Client: The target is HypA from Anaerolineae, a nickel chaperone for hydrogenase maturation.

Its sequence is: MDRHEQVVRQLVSQACEQANGKPVLEVWLAVALCAELDDKNLHFYWDKWAAGTPCHGAKLHVRQVKYIQECPQCGHIFPANDLHEPCPECNTRHSATLVGEDCVLLERIATYEGR

The starting minibinder is: MRELTLILRNGRLWLERDDDDVPEYLLVFNARVRDDDEYIDVYFYDFDDGRYRRERFPVSSVQ

The two are predicted to dock like this:
Amino acid sequence: MDRHEQVVRQLVSQACEQANGKPVLEVWLAVALCAELDDKNLHFYWDKWAAGTPCHGAKLHVRQVKYIQECPQCGHIFPANDLHEPCPECNTRHSATLVGEDCVLLERIATYEGR
Amino acid sequence: MRELTLILRNGRLWLERDDDDVPEYLLVFNARVRDDDEYIDVYFYDFDDGRYRRERFPVSSVQ
């Protein structure tokens, strides 16, 4: 199975579970740069697998993201291109990784709460 | 100010943000329970501010 197809199938399932039967209007994906997923293919498979589900017709937004780290010294949360980047606030190294190397996240869902 | 409600569903944490007829759900991509298990820190992307945030909730407030 195509890697984009595998990822999208899981994301559609997650969106439908969170929506709990409500129509899904929009979804936002956060895709790590290192995941090497193509935006065009993500949209293609999204439309394919969303059909016949509460996600049918939902608008898909795709956002490329860096690693997300938290500084142990000052608690600053920042995007980083490299896991070894120092904290931009206090220049401390050894930040903890919150969002890492293989991240494809269903980051935001907008649903319709009918009457 | 928009209210955030922490929801646990199917083993995943979400923040519900109410808005008229279009409730939105924000993924909690990381979370940490504190020493006394009374509070949970959750990490998410704030689309309104365009930045990552950490917010603390009482564990008892999880729906």

Where does it sit?

Consultant: Binder strand 3 pairs, backbone to backbone, with the target strand running from Glu107 to Thr111. Other binder strands reach the target's helix around Gln18 and its hydrophobic patch of Ile68, Ile77, Leu98 and Val99. All structures and binding changes here are computed predictions, not measurements.

Client: The first step changes binder arginine 12 to glutamine and tyrosine 43 to glutamate. Does binding survive intact?

Consultant: No, it is predicted to weaken sharply, with no reliable pose. Binder Arg12 had a salt bridge to target Glu17, while Tyr43 hydrogen-bonded to target Glu70 and lay against Ile77 and Leu98. A glutamate might repel Glu70, but either mutation could be responsible.

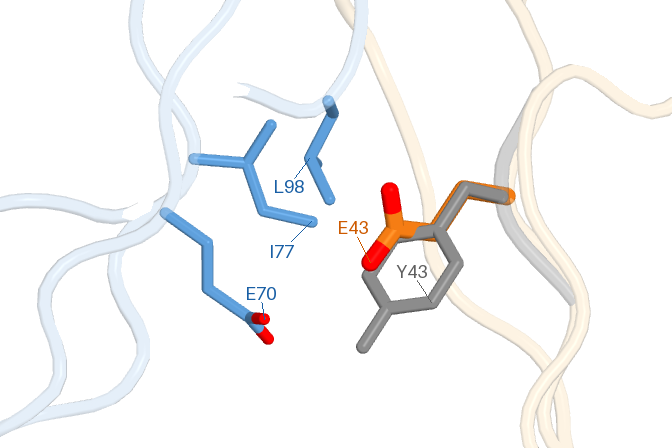
Tyrosine 43 to glutamate is overlaid on the parent's pose, with the old side chain gray, the new one orange, and target Glu70, Ile77 and Leu98 blue. Dashes in these pictures mark polar contacts in a single prediction; the description keeps to bonds found in a majority of the models.

Client: Are asparagine 10 to isoleucine, leucine 26 to histidine and tyrosine 52 to lysine predicted to strengthen or weaken binding?

Consultant: To weaken it greatly, leaving no dependable pose. Binder Asn10 only grazed target Glu17, Leu26 rested on target Arg108, and Tyr52 hydrogen-bonded to target Arg63 while covering Ile68 and Ile77. Lysine's charge may suit neither that arginine nor those isoleucines.

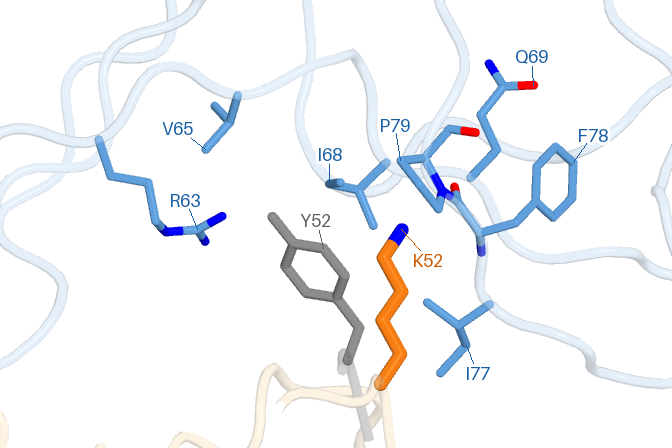
Tyrosine 52 to lysine is overlaid on the parent's pose near target Arg63, Ile68 and Ile77.

Client: Where does leucine 27 to glutamine with phenylalanine 47 to tyrosine stand against the parent, the best design so far?

Consultant: Ahead in predicted binding, so both carry forward. Binder Gln27 keeps the backbone pairing with target Glu107 and adds hydrogen bonds to Gln14 and the Leu106 backbone. Binder Tyr47 still lies against target Trp28, Glu107 and Arg108, and now hydrogen-bonds to Glu107. Both seem to satisfy polar groups that the old side chains could not.

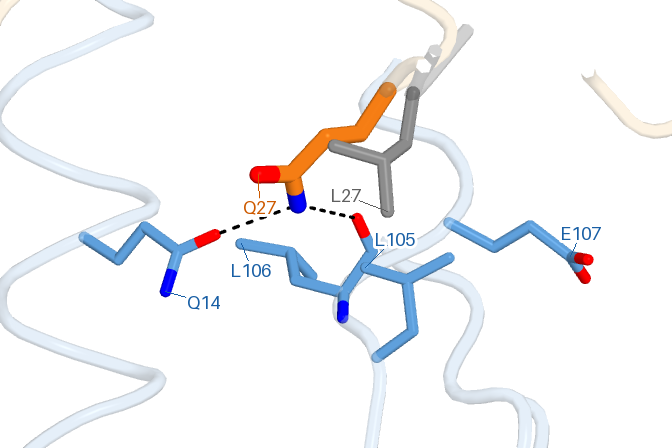
Leucine 27 to glutamine is shown with target Gln14, Leu105, Leu106 and Glu107.

Client: State whether glutamine 27 to asparagine, tyrosine 47 to isoleucine and arginine 53 to leucine are favourable for binding.

Consultant: Strongly unfavourable in the prediction, with no trustworthy placement. The shorter Asn27 may not reach target Gln14, and Ile47 has no hydroxyl for target Glu107. Binder Arg53 had only brushed target Ile77.

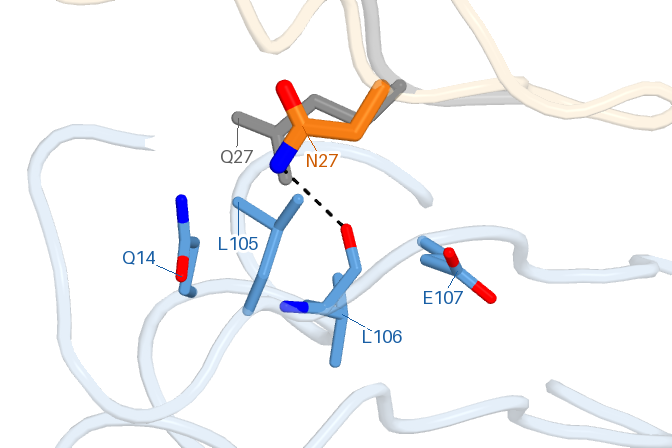
Glutamine 27 to asparagine appears beside target Gln14, Leu106 and Glu107.

Client: Does binding survive leucine 26 to tryptophan and tyrosine 47 to lysine?

Consultant: No, predicted binding falls steeply and the pose is uncertain. Both old side chains touched target Arg108, which tryptophan might crowd and lysine might repel.

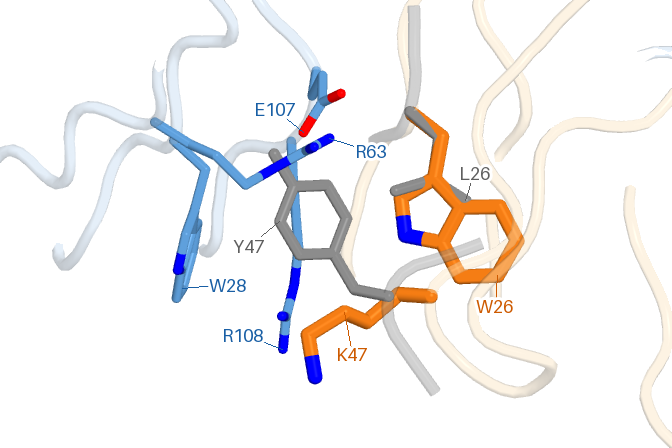
Tyrosine 47 to lysine and leucine 26 to tryptophan appear with target Trp28, Glu107 and Arg108.

Client: Should valine 22 to leucine with tyrosine 25 to isoleucine strengthen or weaken binding?

Consultant: It is predicted to weaken it severely, and no clear pose emerges. Binder Val22 touched target Leu25. Binder Tyr25 lay against target Gln18 and Thr111 and hydrogen-bonded to Lys22, a bond that isoleucine's side chain cannot make, which may contribute.

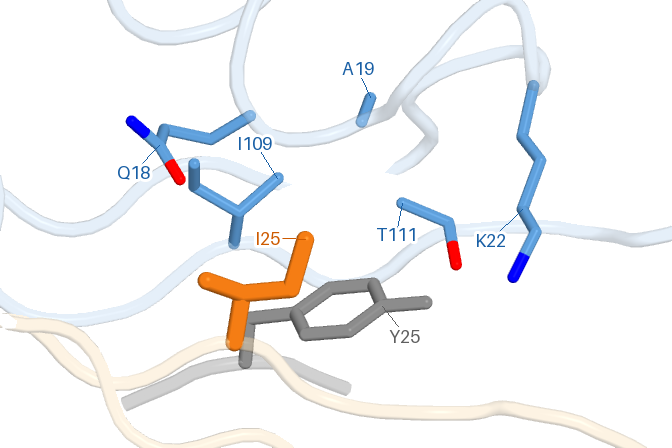
Tyrosine 25 to isoleucine is shown among target Gln18, Lys22, Ile109 and Thr111.

Client: Where does glutamine 27 to threonine with tyrosine 47 to phenylalanine stand?

Consultant: Far behind the parent in predicted binding, without a reliable pose. Restoring Phe47 leaves Thr27 as the only difference from the starting binder, which points to threonine. It is probably too short to replace either leucine's packing or glutamine's bond to target Gln14.

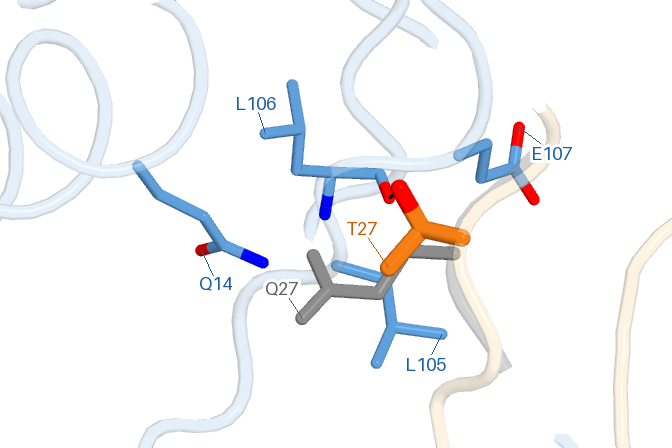
Glutamine 27 to threonine is drawn with target Gln14, Leu105 and Glu107.

Client: Is phenylalanine 29 to tyrosine with tyrosine 47 to aspartate favourable or unfavourable?

Consultant: Very unfavourable for predicted binding, with no convincing placement. Binder Phe29 sat on target Ile68, Leu98 and Val99, where burying a hydroxyl could be costly. Binder Asp47 might also repel target Glu107, the tyrosine's former partner.

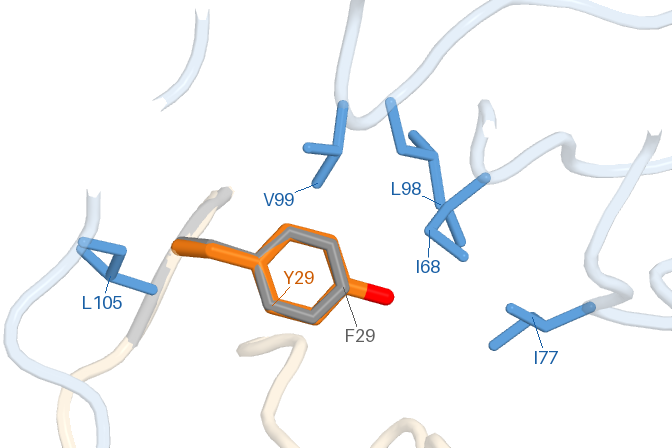
Phenylalanine 29 to tyrosine is overlaid on the parent's pose by target Ile68, Leu98 and Val99.

Client: Does binding survive proline 23 to threonine, asparagine 30 to phenylalanine and tyrosine 45 to phenylalanine?

Consultant: Yes, and it is predicted to improve greatly, making this the new parent. Binder Thr23 keeps the backbone bonds to target Thr111 and adds a hydrogen bond to Glu113. Binder Phe30 gives up a hydrogen bond to target Leu98's backbone and rests its ring on that residue, while Phe45 still meets target Arg63 and Glu107. Threonine suits strands and phenylalanine suits a hydrophobic patch, but no single mutation can be credited.

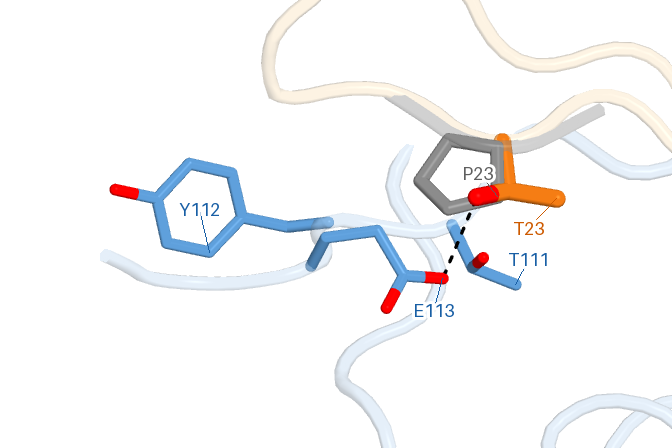
Proline 23 to threonine appears alongside target Thr111, Tyr112 and Glu113.

Client: Do leucine 6 to alanine, phenylalanine 44 to tyrosine and valine 59 to isoleucine strengthen or weaken binding?

Consultant: They are predicted to weaken it greatly. None has a lasting target contact before or after, yet binder Phe29 leaves target Ile68, Leu98 and Val99. The effect may be indirect, through the binder's own packing.

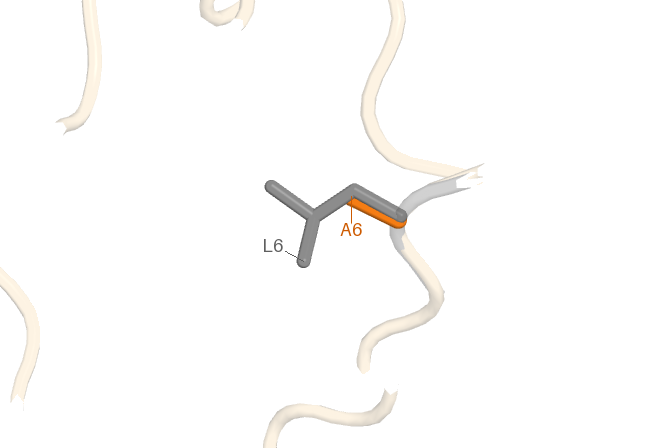
Leucine 6 to alanine is shown with the parent overlaid on the new pose and no target residue nearby.

Client: Where do arginine 9 to glutamine, leucine 26 to glutamine and phenylalanine 29 to glycine leave the design?

Consultant: Far behind the parent in modelled binding. Binder Gln9 hydrogen-bonds to target Gln18 without arginine's packing, and Gln26 trades contact with target Arg108 for a bond to the Glu107 backbone. Binder Gly29 merely skims target Ile77, and Phe30 loses target Leu98, so uncovering the patch is a plausible cause.

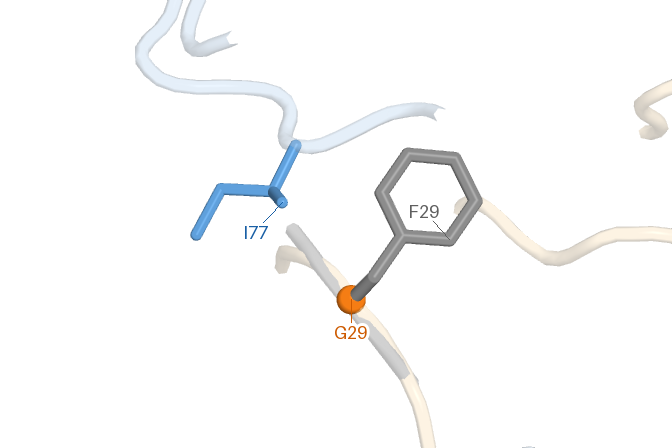
Phenylalanine 29 to glycine appears near target Ile77, with the parent overlaid on the new pose.

Client: State whether asparagine 10 to glycine, leucine 26 to phenylalanine and phenylalanine 44 to tyrosine are favourable.

Consultant: Unfavourable for predicted binding. Binder Gly10 lacks the hydrogen bond that Asn10 makes to target Glu17 in this parent. Binder Phe26 still meets target Arg108, and Tyr44 stays off the interface. Binder Gln27 also loses its bond to target Gln14, so small losses may add up.

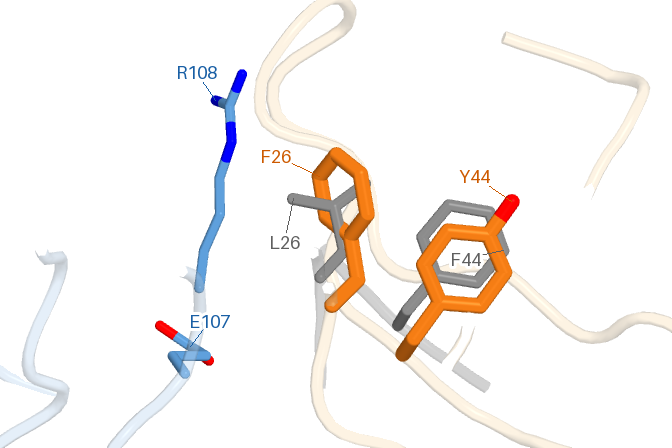
Leucine 26 to phenylalanine and phenylalanine 44 to tyrosine are drawn with target Glu107 and Arg108.

Client: Does binding survive tyrosine 47 to proline, tyrosine 52 to leucine and arginine 53 to methionine?

Consultant: Yes, predicted binding is about the same, and the parent stays. Binder Pro47 loses target Trp28 and Glu107 but hydrogen-bonds through its backbone to Arg108. Binder Leu52 loses the bond to target Arg63 yet covers Ile68, Ile77 and Phe78, while binder Met53 makes no lasting contact. Binder Tyr43 lets go of target Glu70 and Leu98 as Phe30 gains target Ile77, so gains may offset losses.

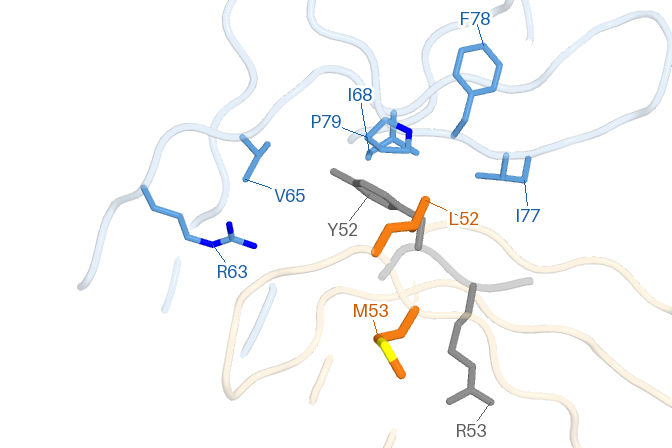
Tyrosine 52 to leucine and arginine 53 to methionine appear with target Arg63, Ile68, Ile77 and Phe78.

Client: Is arginine 12 to lysine with phenylalanine 45 to serine predicted to strengthen or weaken binding?

Consultant: To weaken it sharply. Binder Lys12 hardly reaches target Gln14, where arginine rested, and Ser45 keeps target Glu107 but loses Arg63. Binder Tyr25 and Gln27 each lose a hydrogen bond too, suggesting wider loosening.

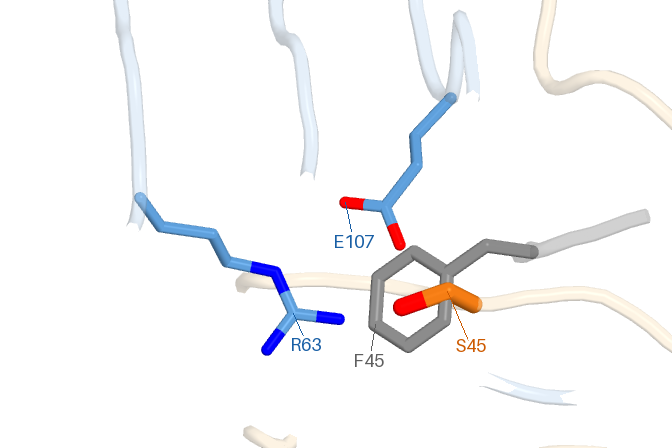
Phenylalanine 45 to serine is shown with target Arg63 and Glu107.

Client: Where does phenylalanine 45 to glutamate with tyrosine 47 to tryptophan stand?

Consultant: Far behind the parent in predicted binding. Binder Glu45 forms a salt bridge with target Arg63, and Trp47 keeps tyrosine's packing without its hydrogen bond. However, the pose shifts and binder Phe29 leaves the hydrophobic patch, which may outweigh the new charge pair.

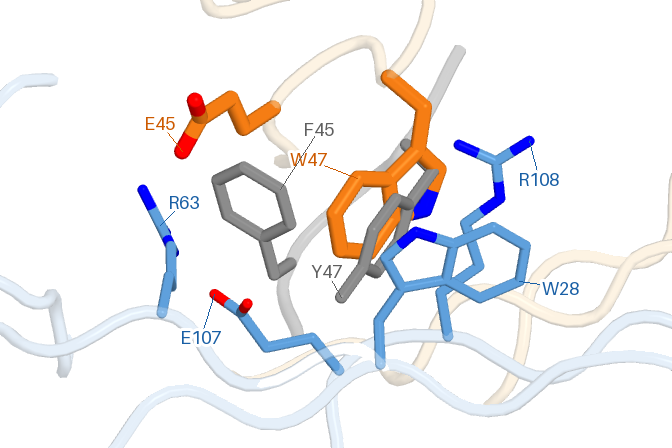
Tyrosine 47 to tryptophan and phenylalanine 45 to glutamate appear with target Trp28, Arg63, Glu107 and Arg108.

Client: Is leucine 26 to serine with phenylalanine 30 to tryptophan favourable or unfavourable?

Consultant: Unfavourable, by prediction. Binder Ser26 scarcely reaches target Arg108, and Trp30 moves from target Leu98 to Cys74, His76 and Glu89. Binder Phe29 again loses the patch, perhaps displaced as its larger neighbour settles elsewhere.

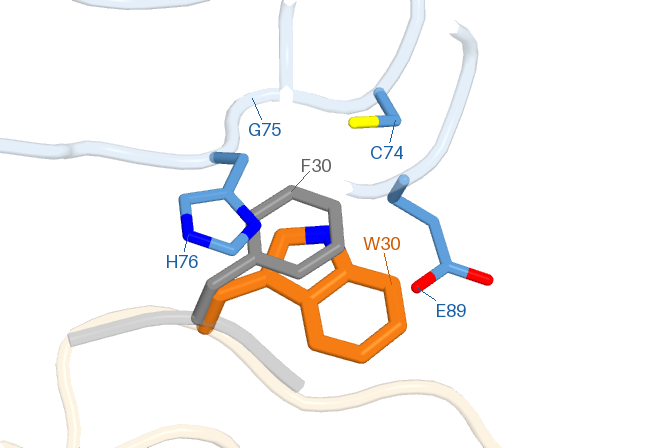
Phenylalanine 30 to tryptophan appears by target Cys74, His76 and Glu89, with the parent overlaid on the new pose.

Client: Which design is best overall?

Consultant: The one from step nine, with a confident interface and predicted binding far above the start. It carries Thr23, Gln27, Phe30, Phe45 and Tyr47.

Its sequence is: MRELTLILRNGRLWLERDDDDVTEYLQVFFARVRDDDEYIDVYFFDYDDGRYRRERFPVSSVQ

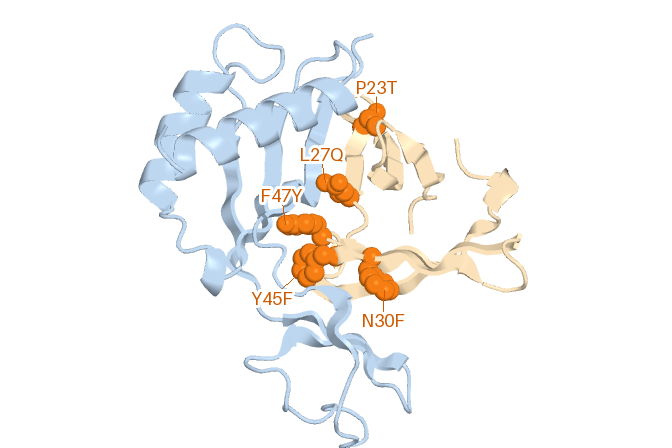
The final complex has the target pale blue, the binder pale orange, and side chains that differ from the start as orange spheres.

Client: What does this target want from a binder?

Consultant: The predictions favour a strand paired with target Glu107 to Thr111, with side chains that add hydrogen bonds: binder Thr23, Tyr25 and Gln27 reach target Glu113, Lys22 and Gln14 respectively. They also favour binder phenylalanines at 29 and 30 on the hydrophobic patch, leucine at 26 against target Arg108, and an aromatic ring at 45 against target Arg63. Tyrosine suits binder positions 47 and 52, though proline and leucine there are tolerated in one combination.

They disfavour shorter side chains at binder position 27, new charges at 43, 45, 47 or 52, and changes that pull Phe29 off its patch, even from outside the interface. Because every step combines mutations, these preferences remain inferences.